Interviewer: The target is a bacterial DUF4287 domain-containing protein: MSFQAYLDNVETKTGQSAEQLKAAAIDKGLADGSGLAPGVKATAIVDWLKRDFDLGHGHAMSIVAYIKGKRS

The starting antibody Fv, numbered sequentially along each chain, is: VH: QITLKESGPTLVKPTQTLTLTCSFSGFSLDDEDIAVGWIRQPPGKALEWLALIYASNTTAHTTSLKTRLTISKDTSKNQVVLTMTNMDPVDTATYYCARGKFMGETMDHTLDIWGQGTTVTVSS VL: ELVLTQPPSVSAAPGQKVTISCSGSSSKLRLLGISWYQQLPGTAPKLLIYDNNKRPSGIPDRFSGSKSGTSATLGITGLQTGDEADYYCGTVEPDDDTHVFGGGTELTVL

A model of the two together, with the target as the first chain:
């Protein structure tokens, strides 16, 4: 599934945009606005998204990519 | 060189639990774009995906067998283990493990490297 | 539930071209990446095509893939007797990360 399709599905499933989830990741110390926070691995973000938002792996990885700066 | 190898019993009796181990080398299951999965193929029939485990705590299982399957990993040993309960003669198949890798722009994993398979017969 | 349907068999002569279709049961297939696998007799499957039309290293360019709408196609040109195999399409259901294979297509080279 394409990147934009994943982000659209994430918003439908969670009620949160990718930007809102990035902001939540920053608030939890998982990200810092330019990417993943120092020492934080993508698996920690995937685990958080599965636990708190019930996102599957592909959907969670689309948010990881968004946090890293991917937009298209 | 990336390799995966399946090991376990080749003959089980009906109602027994099957445990298969996938031992792999040339990669580690600690990267978010890597997964290891199990696929089976009854003699003369199509491939059937069974389960997958990621570097995260995420697992996935085929819906029809979900209550019978458990997949786990030991990252330090480069092993993934599949357990399938209540075996029946229809479960006779070749069982493959394969690496799943995020390879493209579609954000999906593909099964890019496969083991040689191990044949399991379920018979009284 | 996503189902991928393939013809049971196709055949062509050496040197010719053949196509193998993979039709999806759901409109969501329009957005999904399709992979193709070759299984030579008595061997494990091998990845031929990923992400609809991309070849992994070592796969010759006479193997090609395409997707239009909910249908994908594997193309093989310059057929060789060594291409005689079963071919499977596959994809991933993104909502639960489950993988799906088509039923397979037996290619006979006559």
């Amino acid at each position: 599934m394409s990147f934009q399709a994943y982000l659209d599905n994430v918003e439908t499933k969670t009620g949160q945009s990718a930007e809102q989830l990035k902001a939540a990741a920053i608030d939890k110390g998982l990200a810092d606005g330019s990417g993943l926070a120092p020492g934080v691995k993508a698996t920690a973000i995937v685990d958080w998204l599965k636990r708190d938002f019930d996102l599957g792996h592909g959907h969670a990885m689309s948010i990881v990519a968004y946090i890293k700066g991917k937009r298209s | 060189q990336i390799t995966l190898k399946e090991s376990g019993p080749t003959l089980v009796k009906p109602t027994q639990t099957l445990t298969l181990t996938c031992s792999f080398s040339g990669f580690s299951l600690d990267d978010e774009d890597i997964a290891v999965g199990w696929i089976r193929q009854p003699p003369g029939k199509a491939l059937e995906w069974l389960a997958l485990i990621y570097a995260s705590n995420t697992t996935a299982h085929t819906t029809s067998l979900k209550t019978r399957l458990t997949i786990s990993k030991d990252t330090s040993k480069n092993q993934v283990v599949l357990t399938m309960t209540n075996m029946d003669p229809v479960d006779t198949a070749t069982y493959y493990c394969a690496r799943g890798k995020f390879m493209g722009e579609t954000m999906d994993h593909t099964l890019d490297i496969w083991g040689q398979g191990t044949t399991v017969t379920v018979s009284s | 539930e996503l189902v991928l349907t393939q013809p049971p068999s196709v055949s062509a002569a050496p040197g010719q071209k053949v196509t193998i279709s993979c039709s999806g049961s759901s409109s969501k297939l329009r957005l999904l990446g399709i992979s193709w696998y070759q299984q030579l007799p008595g061997t494990a499957p091998k990845l031929l095509i990923y992400d609809n039309n991309k070849r992994p290293s070592g796969i010759p360019d006479r193997f090609s893939g395409s997707k239009s709408g909910t249908s994908a196609t594997l193309g093989i040109t310059g057929l060789q007797t060594g291409d005689e195999a079963d071919y499977y399409c596959g994809t991933v259901e993104p909502d639960d990360d489950t993988h799906v294979f088509g039923g397979g297509t037996e290619l006979t080279v006559l």

Designer: All structures and binding effects here are computed predictions, not experimental measurements.

Interviewer: Heavy-chain Glu32 rests against target Ala42 and Met61, forms a salt bridge with Lys68, and hydrogen-bonds to His57 through its backbone. What does Glu32Thr do?

Designer: Predicted binding is about the same, so the starting design stays. Threonine loses the salt bridge, keeps the other contacts and adds target Thr43, suggesting that the charge is dispensable.

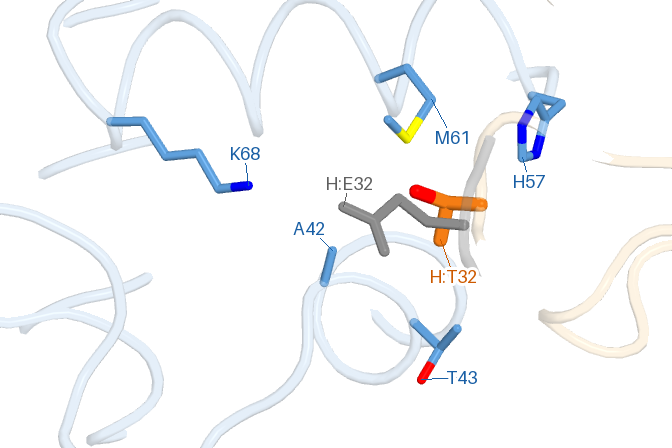
Heavy-chain Glu32Thr, with the old side chain gray, the new one orange, and target Ala42, Thr43, His57, Met61 and Lys68 blue. In every panel, a dashed line is a polar contact in that particular model; the discussion ignores those that don't recur across predictions.

Interviewer: And heavy-chain Glu32Tyr, at the same site?

Designer: It is predicted to diminish binding greatly. No reliable pose emerges, but the ring may be too bulky for a spot that accepts threonine.

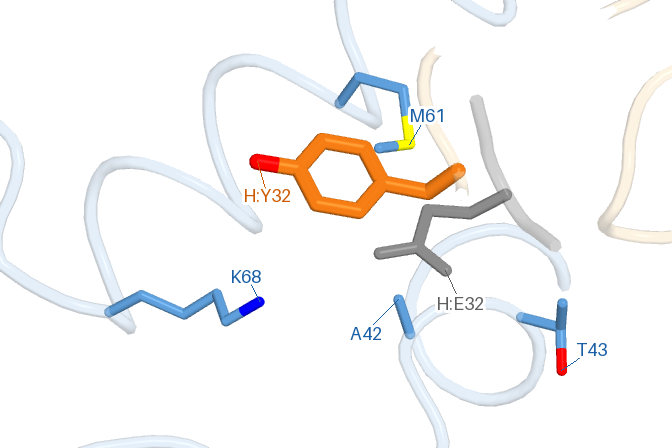
Heavy-chain Glu32Tyr beside target Ala42, Thr43, Met61 and Lys68.

Interviewer: Heavy-chain Tyr54 lies against target His57, and heavy-chain Thr106 against target Met1. What about Tyr54Lys with Thr106Glu?

Designer: Binding is predicted to diminish sharply, leaving the new contacts uncertain. Both mutations put charge where neutral residues packed, and either could be responsible.

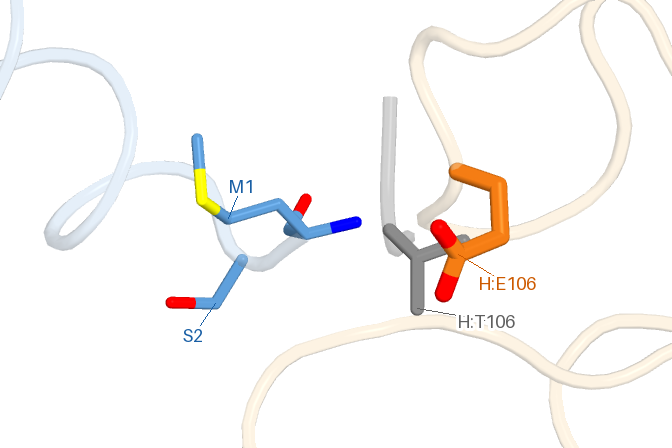
Heavy-chain Thr106Glu, overlaid on the earlier design's pose, near target Met1 and Ser2.

Interviewer: Suppose heavy-chain Glu32Arg replaces the partner of target Lys68, while heavy-chain Thr106Met changes the neighbor of target Met1?

Designer: That mutant is predicted to diminish binding and cannot be placed confidently. Arginine might repel target Lys68, though its effect cannot be separated from the methionine's.

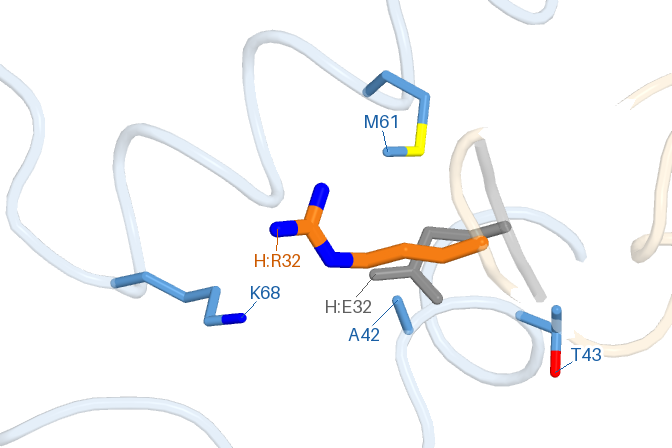
Heavy-chain Glu32Arg with target Ala42, Thr43, Met61 and Lys68.

Interviewer: How about heavy-chain Tyr54His, at the contact with target His57, plus light-chain Leu32Asp, where leucine touches target Met1?

Designer: Together they are predicted to diminish binding severely. Without a dependable structure, I can only infer that aspartate suits the greasy methionine poorly, or that histidine cannot replace the larger ring.

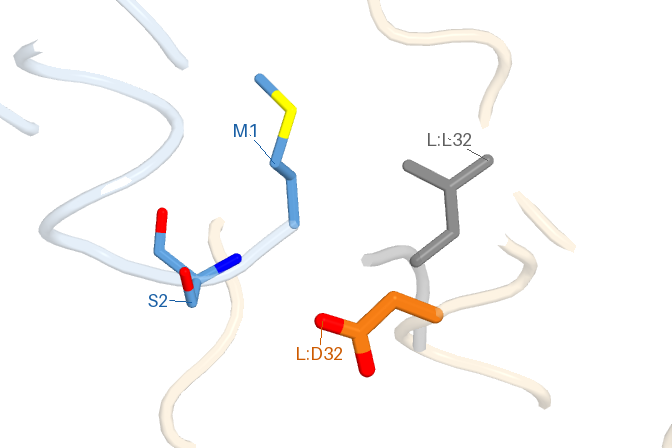
Light-chain Leu32Asp, overlaid on the earlier design's pose, near target Met1 and Ser2.

Interviewer: Heavy-chain His109 touches target His57, and light-chain Asp95 forms a salt bridge with target Lys13. What happens with His109Ser and Asp95Tyr?

Designer: Predicted binding hardly changes, and neither is kept. Serine makes no lasting contact, while tyrosine trades the salt bridge for packing against target Asn9 and His59 and a hydrogen bond to Asn9. Gains may offset losses, or both positions may matter little.

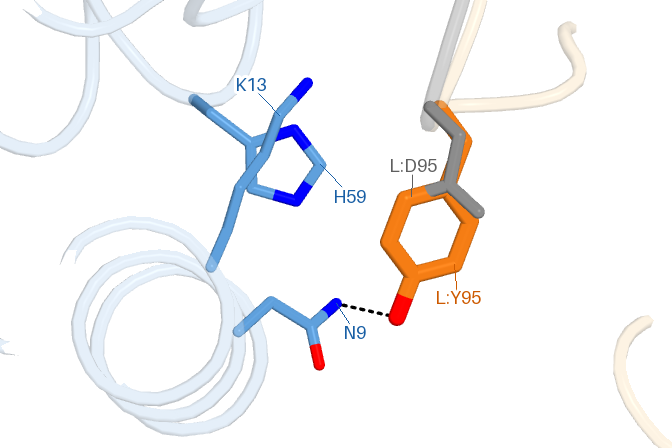
Light-chain Asp95Tyr among target Asn9, Lys13 and His59.

Interviewer: Heavy-chain Ala55 only grazes target Thr43. What does Ala55His do?

Designer: It leaves predicted binding essentially level and is not carried forward. Histidine meets target Ala42 and hydrogen-bonds to Thr43, while heavy-chain Met107 and Asp108 gain packing against target Phe3 and Tyr6, respectively. The contacts don't explain why no benefit follows.

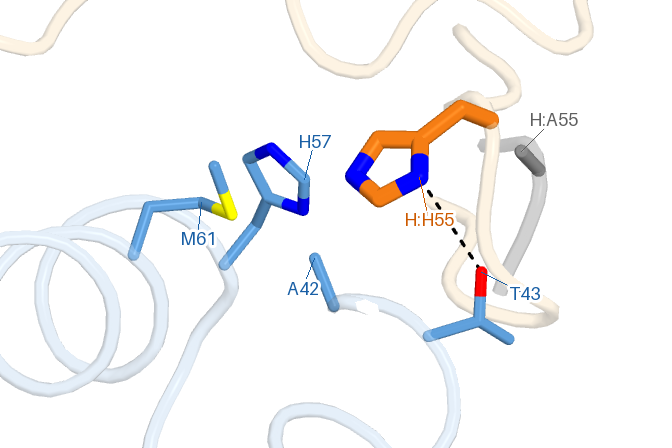
Heavy-chain Ala55His with target Ala42, Thr43, His57 and Met61.

Interviewer: Light-chain Asp97 sits against target Gly56 and His57, hydrogen-bonding to the latter's backbone. How does Asp97Gly fare?

Designer: The mutation is predicted to diminish binding. The pose is unresolved, but glycine has no side chain to make that bond and may also loosen the loop.

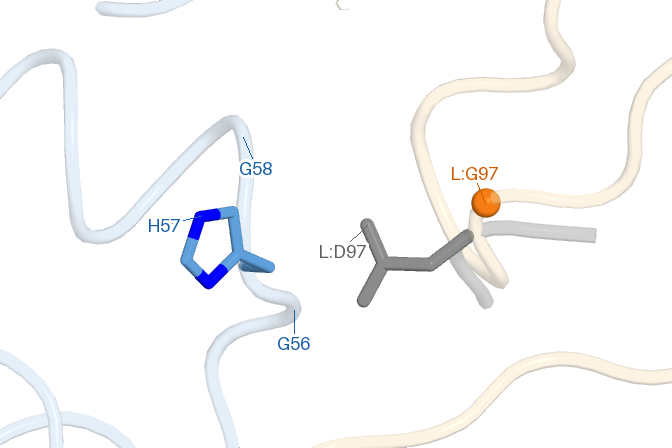
Light-chain Asp97Gly beside target Gly56, His57 and Gly58.

Interviewer: Heavy-chain Met107 nestles against target Tyr6, Met61 and Ser62. Heavy-chain Asp108 hydrogen-bonds to target Tyr6 and the Met1 backbone. What about Met107Glu with Asp108Phe?

Designer: This pair is predicted to diminish binding, with no trustworthy placement. Burying a charge at 107 or losing the hydrogen bonds at 108 could each account for it.

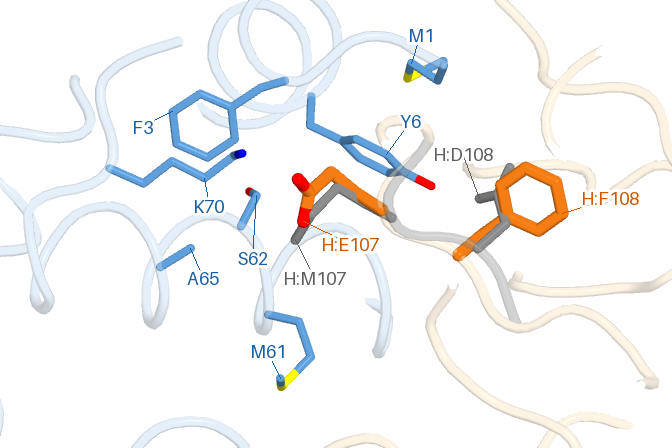
Heavy-chain Met107Glu and Asp108Phe near target Met1, Phe3, Tyr6, Met61 and Ser62.

Interviewer: Heavy-chain Ser56 contacts target Thr43 and Val46. What follows from Ser56Asp?

Designer: Binding is predicted to diminish. The arrangement is unclear, though aspartate may be uncomfortable beside the target's nonpolar Val46 and acidic Asp47.

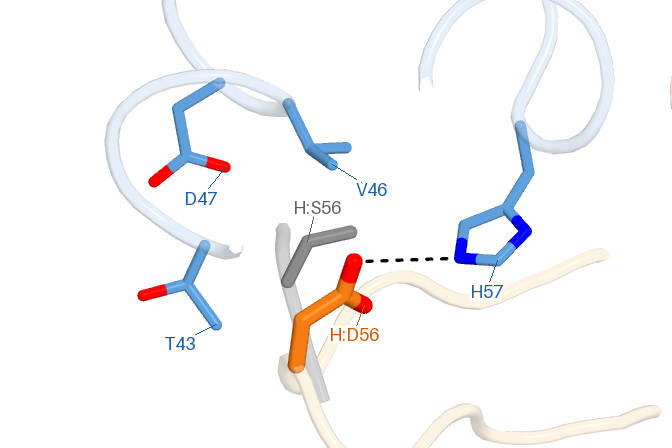
Heavy-chain Ser56Asp with target Thr43, Val46, Asp47 and His57.

Interviewer: And heavy-chain Ala55Ser with Ser56Arg, along that same target helix by Thr43 and Val46?

Designer: They are predicted to diminish binding markedly, and no convincing complex forms. Since mutants carrying either charge at 56 lose ground, the site may need something small and neutral, although Ala55Ser could contribute here.

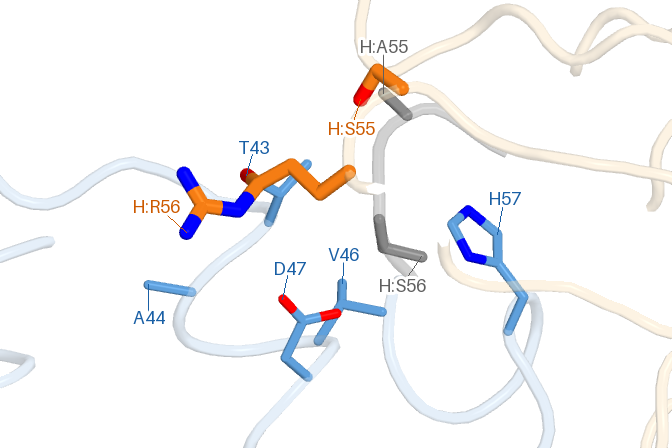
Heavy-chain Ala55Ser and Ser56Arg near target Thr43, Ala44, Val46, Asp47 and His57.

Interviewer: Heavy-chain Glu105 brushes target Met1, Ser2 and Phe3. Light-chain Pro94 fits against target Met1, Tyr6 and His59, its backbone hydrogen-bonding to His59. What do Glu105Asp and Pro94Lys do?

Designer: Predicted binding diminishes steeply, and the new contacts cannot be assigned. I suspect the exchange of rigid proline for flexible, charged lysine, but the mutant doesn't isolate it.

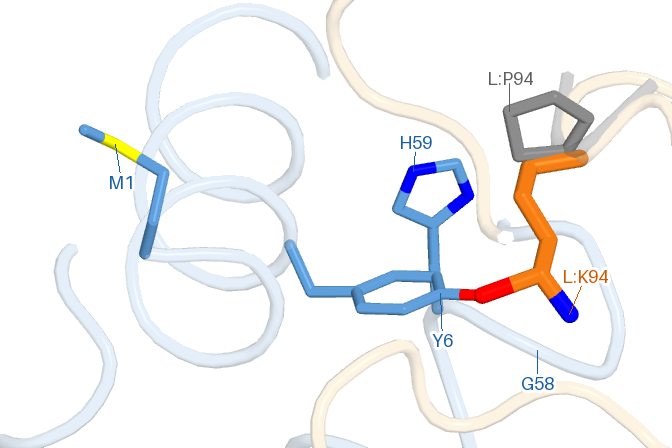
Light-chain Pro94Lys with target Met1, Tyr6, Gly58 and His59.

Interviewer: Light-chain Leu31 touches target Met1, and their backbones share a hydrogen bond. What if Leu31Arg accompanies light-chain Asp97Ala, at the contact with target Gly56 and His57?

Designer: The combination is predicted to diminish binding, without a settled pose. Alanine, like glycine, cannot make aspartate's hydrogen bond, which may explain it, though arginine could also disturb the packing around target Met1.

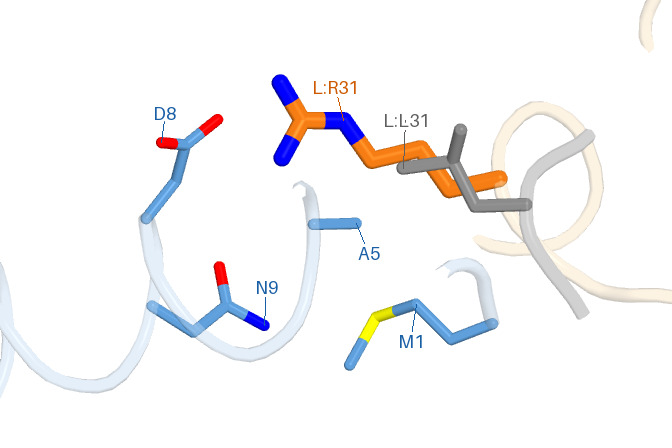
Light-chain Leu31Arg near target Met1, Ala5, Asp8 and Asn9.

Interviewer: What about heavy-chain Met107Phe, where methionine meets target Tyr6, Met61 and Ser62?

Designer: It is predicted to boost binding greatly, making this the best design so far. Phenylalanine keeps those partners and also reaches target Phe3, Gly58, Ala65 and Lys70. Its broad ring probably fills a largely nonpolar hollow between helices more completely than methionine does.

Elsewhere, heavy-chain Glu105 gains a salt bridge with target Lys70. Heavy-chain Glu32 loses its bridge to target Lys68 but settles against Thr43 and His57. Heavy-chain Ser56 and Thr106 let go of target Val46 and Met1, respectively.

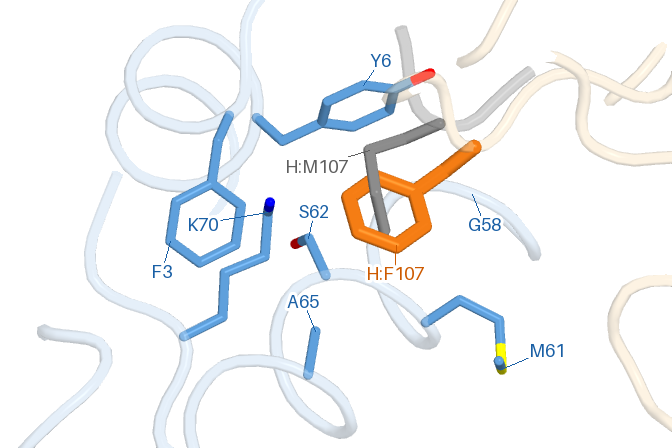
Heavy-chain Met107Phe among target Phe3, Tyr6, Gly58, Met61, Ser62, Ala65 and Lys70.

Interviewer: In that design, heavy-chain Thr106 has no stable target contact, and light-chain Gly33 just skims target Met1. What comes of adding Thr106Ser and Gly33Tyr?

Designer: They are predicted to boost binding over the best design so far, and both are kept. Serine hydrogen-bonds to the backbone of target Met1, while tyrosine packs against that residue. A snugger hold on Met1 may be the reason, though neither mutation can take sole credit.

Meanwhile, light-chain Leu31 releases target Met1, and light-chain Pro94 shifts its packing from target His59 to Tyr6. Light-chain Asp97 adds a hydrogen bond to the target Gly58 backbone, and heavy-chain Ser56 regains target Val46.

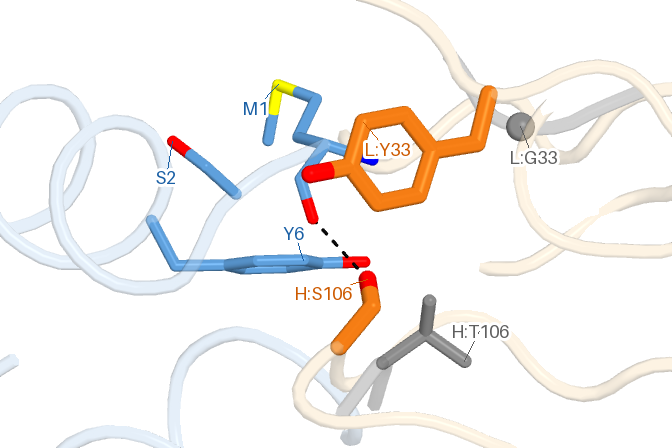
Light-chain Gly33Tyr and heavy-chain Thr106Ser beside target Met1, Ser2 and Tyr6.

Interviewer: Which design is best overall?

Designer: The one carrying heavy-chain Thr106Ser and Met107Phe with light-chain Gly33Tyr. Its interface is confidently modelled, and its predicted binding is far better than at the start: VH: QITLKESGPTLVKPTQTLTLTCSFSGFSLDDEDIAVGWIRQPPGKALEWLALIYASNTTAHTTSLKTRLTISKDTSKNQVVLTMTNMDPVDTATYYCARGKFMGESFDHTLDIWGQGTTVTVSS VL: ELVLTQPPSVSAAPGQKVTISCSGSSSKLRLLYISWYQQLPGTAPKLLIYDNNKRPSGIPDRFSGSKSGTSATLGITGLQTGDEADYYCGTVEPDDDTHVFGGGTELTVL

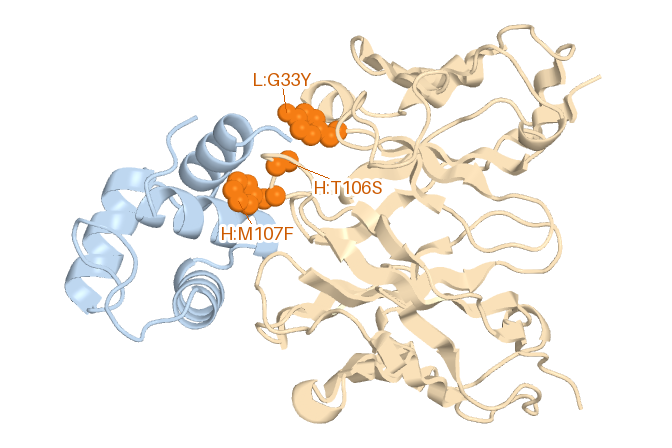
The final complex, with the target pale blue, the binder pale orange, and side chains that differ from the start as orange spheres.

Interviewer: So what does this target want from a binder?

Designer: Above all, the predictions favor phenylalanine at heavy-chain 107, among target Phe3, Tyr6, Met61 and Ala65. They also favor surrounding target Met1, with light-chain Leu32, Tyr33 and Pro94 supplying packing and heavy-chain Ser106 and Asp108 bonding to its backbone, though that evidence comes from paired mutations.

Around target His57, they favor a hydrogen-bond acceptor such as light-chain Asp97, and probably the aromatic heavy-chain Tyr54. Heavy-chain 56 seems best small and neutral, while heavy-chain 32 accepts glutamate or threonine. The starting salt bridges appear replaceable. The predictions argue against bulk at heavy-chain 32, removing the side chain at light-chain 97, and putting new charges where neutral residues pack.